# Minibinder mutations against a Bacillaceae gamma-glutamylcyclotransferase family protein

Target sequence: MSSKSQIQDKNMKSSLVFVYGTLRKGESNHHLLAGTNCVNERAWINGTLYDTGQGYPALSLTPFGSVYGEVYEVDDKLISKLDQLEGYQFGRERNLYEREMKKIMTNDGLVETYIYTVDHNPSLCIKRIECGDWVNRS

Starting binder: MKKVRVIEIFKAKDFFKKVDELGLAPALFEENEEEKEIRESFLEKEGLDEEDFEAGFNGFNEEEIYFLFLLKDKTIRLAKLEP

This is the structural model for those sequences.
């Protein structure tokens, strides 16, 4: 029990997730990341950030523009909860957000993380947040 | 062939600070033919090989085009095109 369980916990599958909106520190859904490791408190990807007008942002991947966020280490159970929050299901014809794996610039260099985007749901791209930073939007 | 000149070396942990200081809009290299030539010119001039290299960025502000080359040793070379 104990040694196999501890080894299993150390080898438990985990993923990195880049968050840029309501999951960020101090935001309405941040509580969903309680107990997780914040691997990078500032991170960046090329893209365009939008205010959906519904209290949350959307990210469209573009080769220019900047989007700032944070990176968290999450397990499979939490990934499933984040998918529910973002309206994502693998194989579904239409998702609210799509989950992708992308390179994110951090103070530790480039890391690959999951990210939720709206490249396949442009109706959420209502008003551009020009600074690319949901928390510090002006 | 386009050539670059390194003007500063700093640690990757200072990336956001440097970007903020210079007012840069960074853009990750997608490695088109021009960006490959710039990377190769950089590596040759600095005496580095491809194993040292992790990523390149264009860095734009209203006045200048910069390049930022991230190396696997977690340093960044800030560069400009030579005239």

All structures and binding effects here are computed predictions, not experimental findings.

## The binder's strands and a nearby loop

K13Q/A27E/E54R gives a large predicted loss in binding relative to the starting design, which remains the reference. Before mutation, binder K13 rests against target N107, A27 meets target F64, and E54 grazes target L110. The mutant cannot be placed reliably. A charge beside the F64 ring may be unfavorable, but any of the three mutations could be responsible.

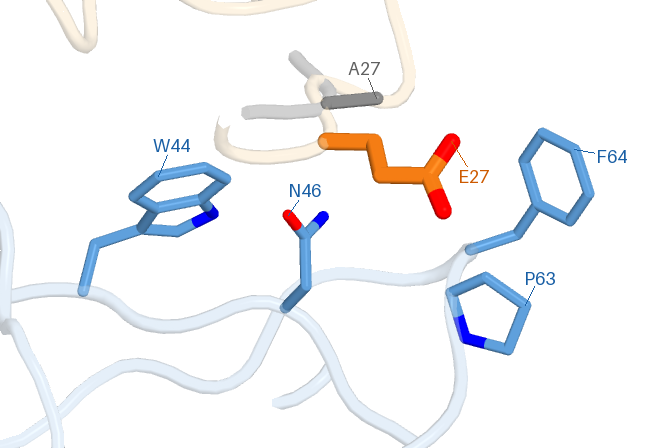
A27E near target W44, N46, P63 and F64, with the old side chain gray, the new one orange and target residues blue. In every panel, a dashed line is a polar contact in that particular model; the discussion ignores those that don't recur across predictions.

Predicted binding after F57W/L70V is weaker. Binder W57 keeps the contacts with target W44 and M105, reaches target L110 and hydrogen-bonds to target N46, while the shorter V70 loses target G109. Binder L28 also loses its backbone hydrogen bond to N46, so the larger ring may gain contacts at a neighbor's expense.

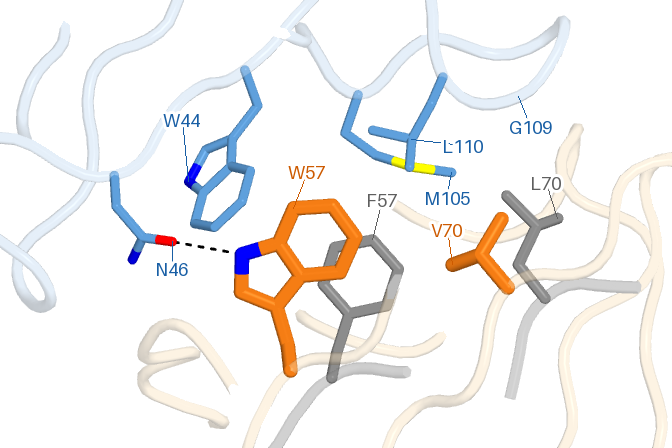
F57W/L70V with target W44, N46, M105, G109 and L110.

Swapping in K2I/P26L is expected to strengthen binding, and this mutant becomes the reference. Position 2 has no lasting target contact either way. Like the proline, L26 lies against target W44, but its backbone hydrogen bond moves from target N46 to S66. A more flexible nonpolar residue may fit the indole better, although its effect is not isolated.

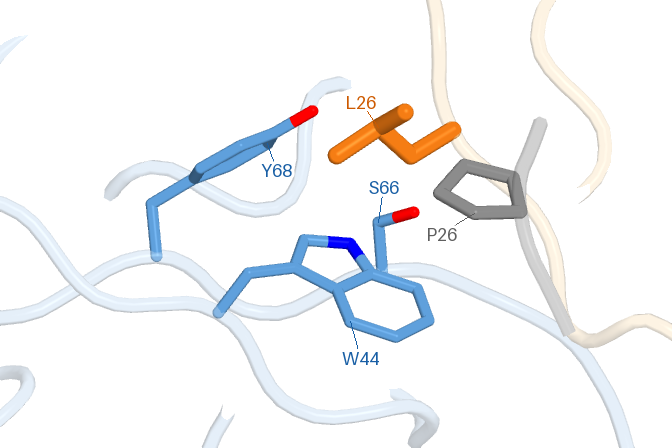
P26L with target W44, S66 and Y68.

The E30Q mutant, built from that reference, is the stronger binder in the model and is carried forward. This loop residue goes from grazing target P63 to packing against it. A neutral amide probably sits beside the nonpolar proline ring more easily than a carboxylate does.

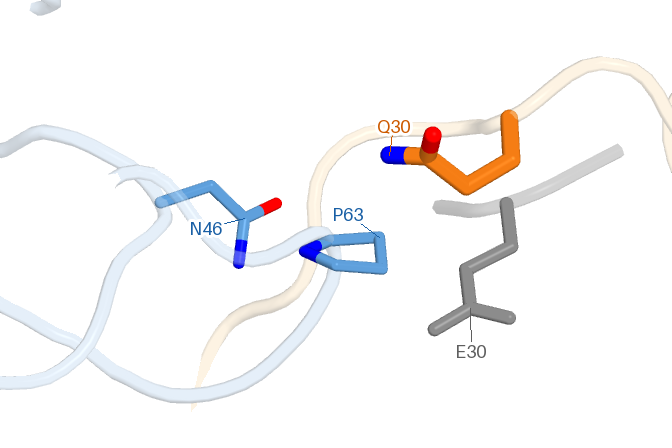
E30Q with target N46 and P63.

## Around the target's N107 loop

K13Q/F15N/K74R is predicted to strongly disfavor complex formation. In the reference, binder K13 and F15 make backbone hydrogen bonds with target N107, F15 covers target M105, and K74 skims target D108. No dependable complex emerges for the mutant. Replacing the ring over methionine with a small polar group is a plausible cause.

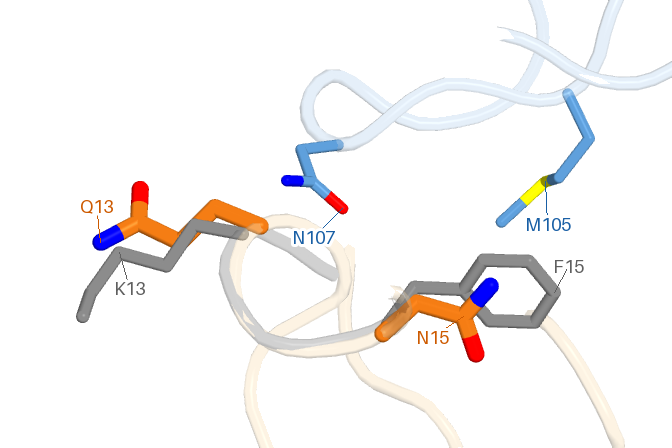
F15N and K13Q, overlaid on the reference pose, with target M105 and N107.

The binder bearing A12Y/D14L/L70D is modelled to engage the target far less tightly than the reference does. Binder A12 and D14 only brush the target loop, whereas L70 nestles against target M105, G109 and L110. The new arrangement is uncertain, but burying aspartate in that nonpolar patch would probably be costly.

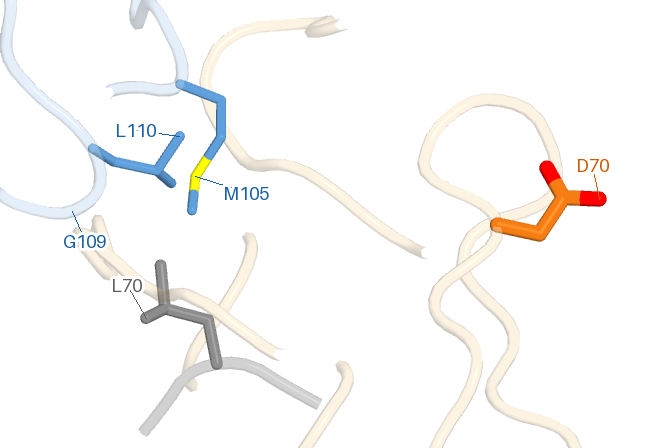
L70D, overlaid on the reference pose, with target M105, G109 and L110.

## Along target W44 and N46

For L26N, the computed result is a large loss in binding. Binder N26 makes a backbone hydrogen bond to target S66 but gives up leucine's packing on target W44. Binder F15 gains contact with W44 and loses its bond to target N107. This single mutation suggests that nonpolar contact at position 26 matters more than the added hydrogen bond.

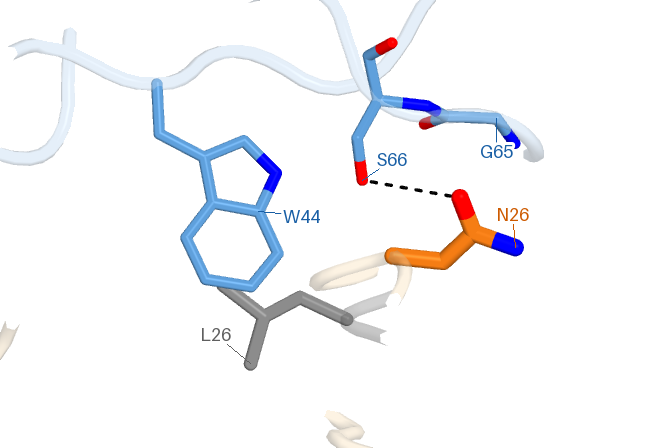
L26N with target W44, G65 and S66.

Binding after L26F/A27L/F57D is predicted to be much weaker. In the reference, binder L26 and F57 both lean on target W44, F57 also meets target M105, and A27 makes only glancing contact. The mutant has no trustworthy placement. Aspartate would remove an aromatic surface and put charge in its place, though the bulkier residues at 26 and 27 may also interfere.

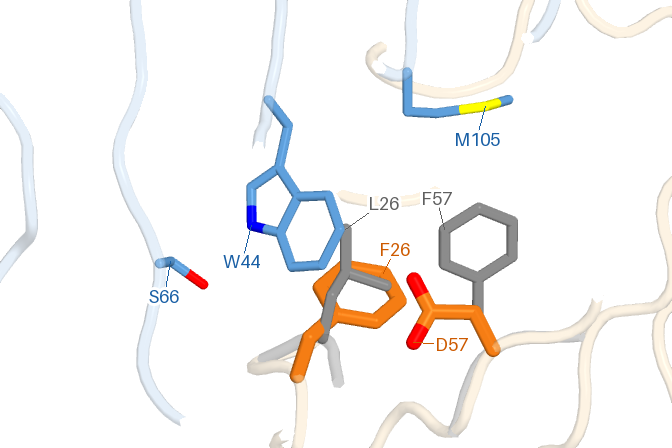
F57D and L26F, overlaid on the reference pose, with target W44, S66 and M105.

Introducing A27N/L28I/P83Q yields a stronger predicted binder, which becomes the reference. Binder N27 hydrogen-bonds to target N46, which alanine hardly reaches. I28 retains the packing on target W44 and the backbone bond to N46, and binder A55 gains contact with target L110. Position 83 stays off the interface. The new pairing of amides is an attractive explanation, but the mutations are only tested together.

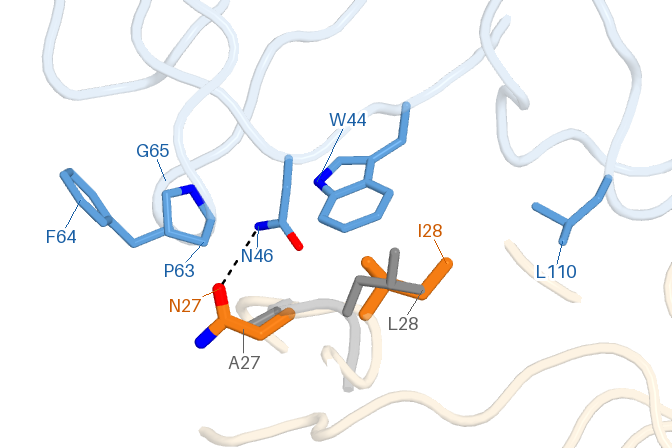
L28I and A27N with target W44, N46, P63, F64, G65 and L110.

The I28M/D49S mutant is computed to bind about as well as the reference and is not kept. Binder M28 preserves the contacts with target W44 and N46, and position 49 makes no sustained contact. Position 28 seems to accept several nonpolar side chains, consistent with a hydrogen bond made through backbone.

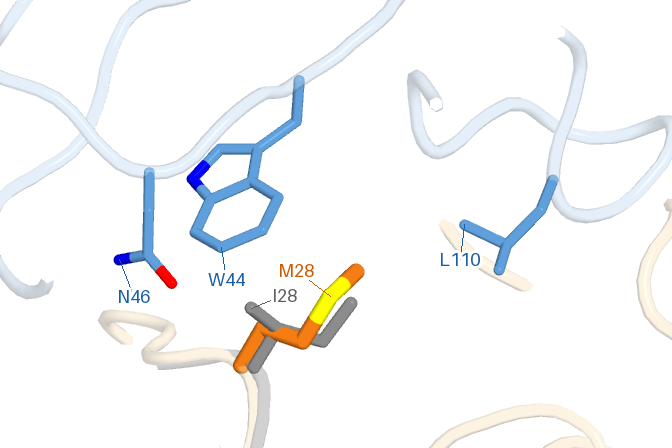
I28M with target W44, N46 and L110.

## The aromatic center and its rim

F57W/I76V is expected to strongly disfavor the complex. Binder F57 spans target W44 and M105 in the reference, with I76 at the fringe of M105. The mutant's position is unresolved. Both mutants containing W57 fare worse, hinting that tryptophan is too bulky, although each carries a second mutation.

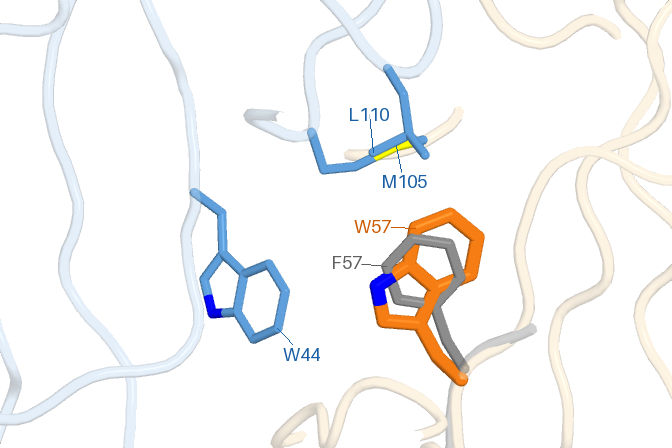
F57W, overlaid on the reference pose, with target W44, M105 and L110.

With D20E/E54V, the binder is predicted to hold the target far less tightly. Binder D20 forms a salt bridge with target R42, and E54 lies against target L110, but the mutant's contacts cannot be assigned. Glutamate's extra length may misalign the bridge, or valine may be too short to reach L110.

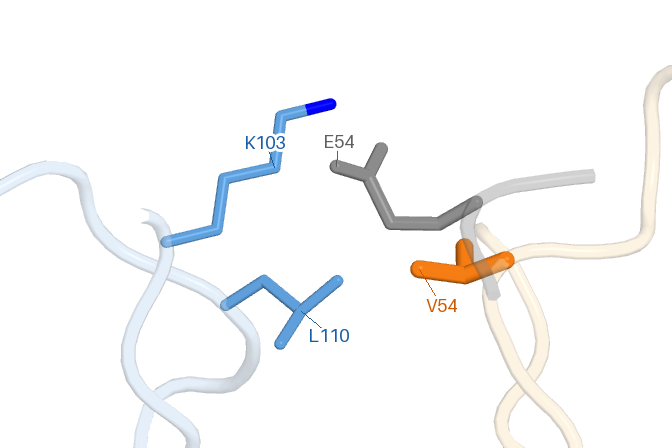
E54V with target K103 and L110.

For K13S/F16E, the modelled result is a large loss in binding. Binder F16 normally sits among target R42, A43, W44, M105 and T106, and both it and K13 make backbone bonds with target N107. The mutant settles into no credible pose. Serine could in principle keep backbone bonds, so exchanging the central ring for a charge is the likelier cause.

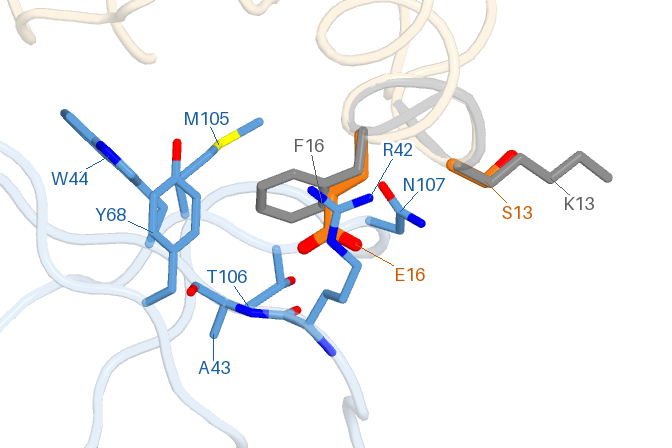
F16E and K13S, overlaid on the reference pose, with target R42, A43, W44, Y68, M105, T106 and N107.

Predicted binding after Q30E/N58L is about the same, and the reference stands. Binder E30 slips back to light contact with target P63, while neither residue at 58 steadily touches the target. Given the earlier gain from E30Q, a loss would be expected. N58L or the intervening mutations may compensate, but the contacts do not settle this.

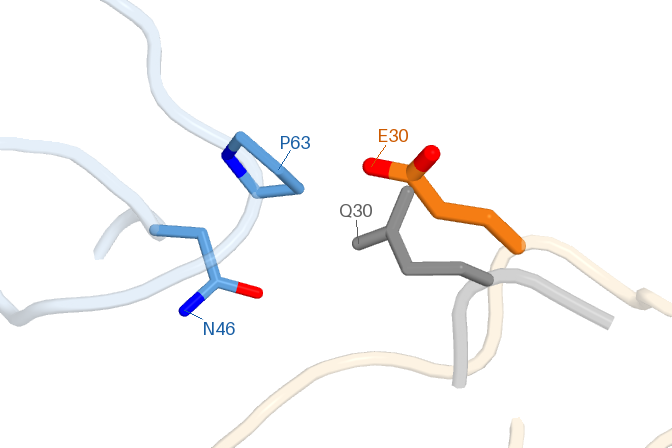
Q30E with target N46 and P63.

## The flanks at target L110 and R42

Swapping in E54M/L70M leaves a much weaker predicted binder. M54 scarcely reaches target L110, and M70 keeps target M105 and G109 but loses L110. Binder F15 also loses its bond to target N107. Both new residues are nonpolar, so the fit around L110 appears to need more than hydrophobicity.

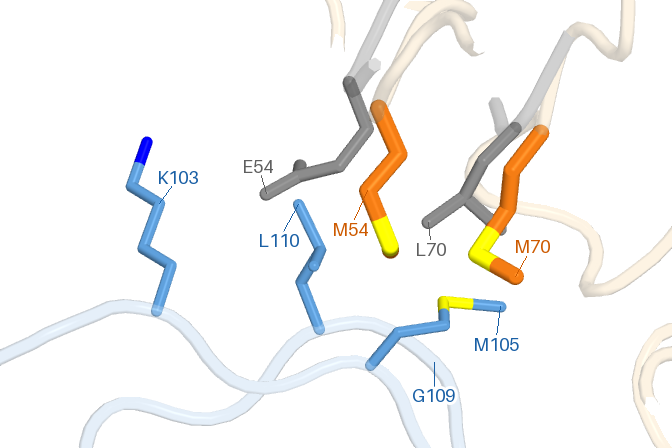
L70M and E54M with target K103, M105, G109 and L110.

The K13Q/L26I/K74N mutant is by far the weaker binder in the model. All three positions disengage: 13 from its backbone bonds with target N107, 26 from target W44, and 74 from its packing and hydrogen bond with target D108. Further losses at binder F15, A55 and L70 suggest that the whole binder shifts, with no single mutation clearly to blame.

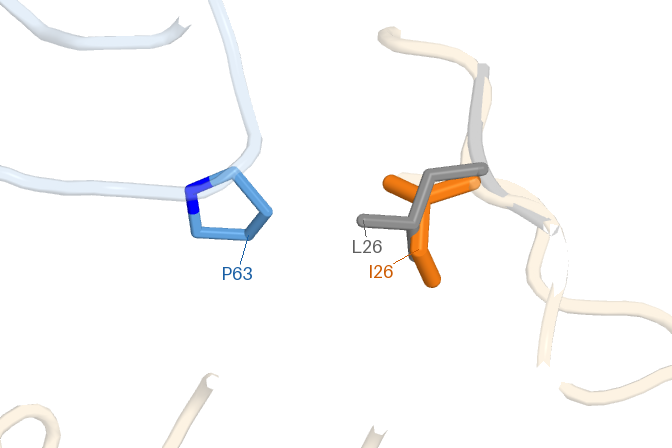
L26I near target P63, with the reference binder overlaid on the mutant's pose.

A12G/D20F is computed to strongly disfavor binding. Binder F20 packs against target R42 and Y68 but cannot form aspartate's salt bridge, while position 12 remains marginal. Hydrogen bonds from binder F15 and K74 to target N107 and D108 also disappear. The missing charge pair, a looser glycine-containing loop, or both may outweigh the new packing.

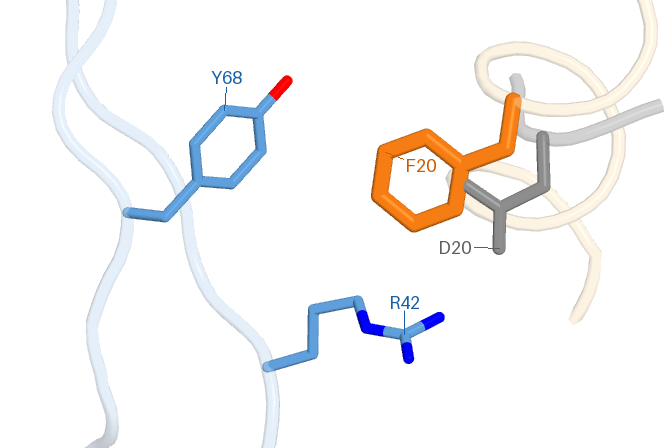
D20F with target R42 and Y68.

The binder bearing A12Y/I76S is expected to engage the target less tightly than the reference does. Y12 gains packing on target D108 and G109, and S76 loses a faint contact with target M105. Meanwhile, binder L70 leaves G109 and binder K74 loses its bond to the D108 backbone. Tyrosine may be displacing existing partners of this loop.

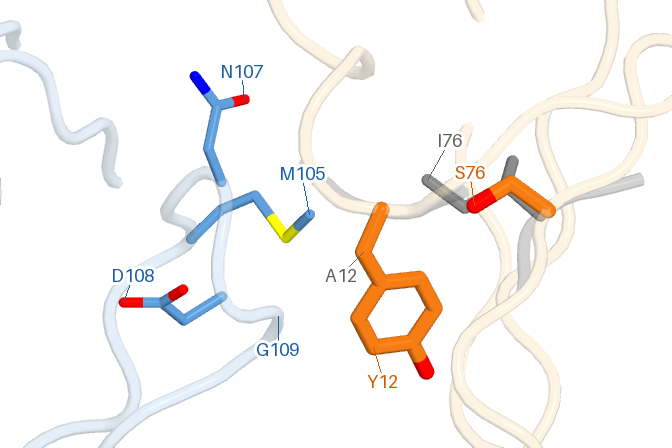
A12Y/I76S with target M105, N107, D108 and G109.

## The whole interface

The best design carries K2I/P26L/A27N/L28I/E30Q/P83Q and is predicted to bind far better than the start, with a confidently modelled interface.

Final binder: MIKVRVIEIFKAKDFFKKVDELGLALNIFQENEEEKEIRESFLEKEGLDEEDFEAGFNGFNEEEIYFLFLLKDKTIRLAKLEQ

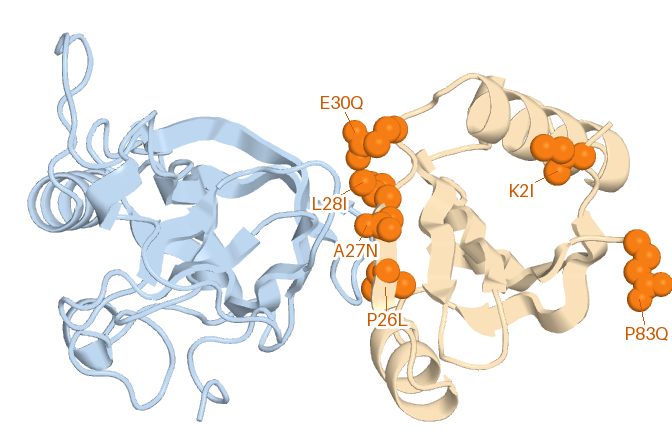
The final complex, with the target pale blue, the binder pale orange and side chains that differ from the start as orange spheres.

The predictions favor a closely fitted nonpolar surface over target W44, M105 and L110. The binder supplies it with phenylalanines at 15, 16 and 57, leucines at 26 and 70, and a more tolerant nonpolar position at 28, with E54 and A55 bordering L110. Around that center, they favor binder D20 paired with target R42, an amide at 27 for target N46 and, less certainly, neutral glutamine at 30 beside target P63. Backbone hydrogen bonds involving binder residues 13, 15 and 16 hold target N107, while binder K74 reaches target D108.

The predictions argue against polar or charged residues in the nonpolar center, most directly at position 26. Evidence from combined mutations also cautions against tryptophan at 57, replacing D20 or L70, and adding packing at the expense of hydrogen bonds to the target's N107 loop.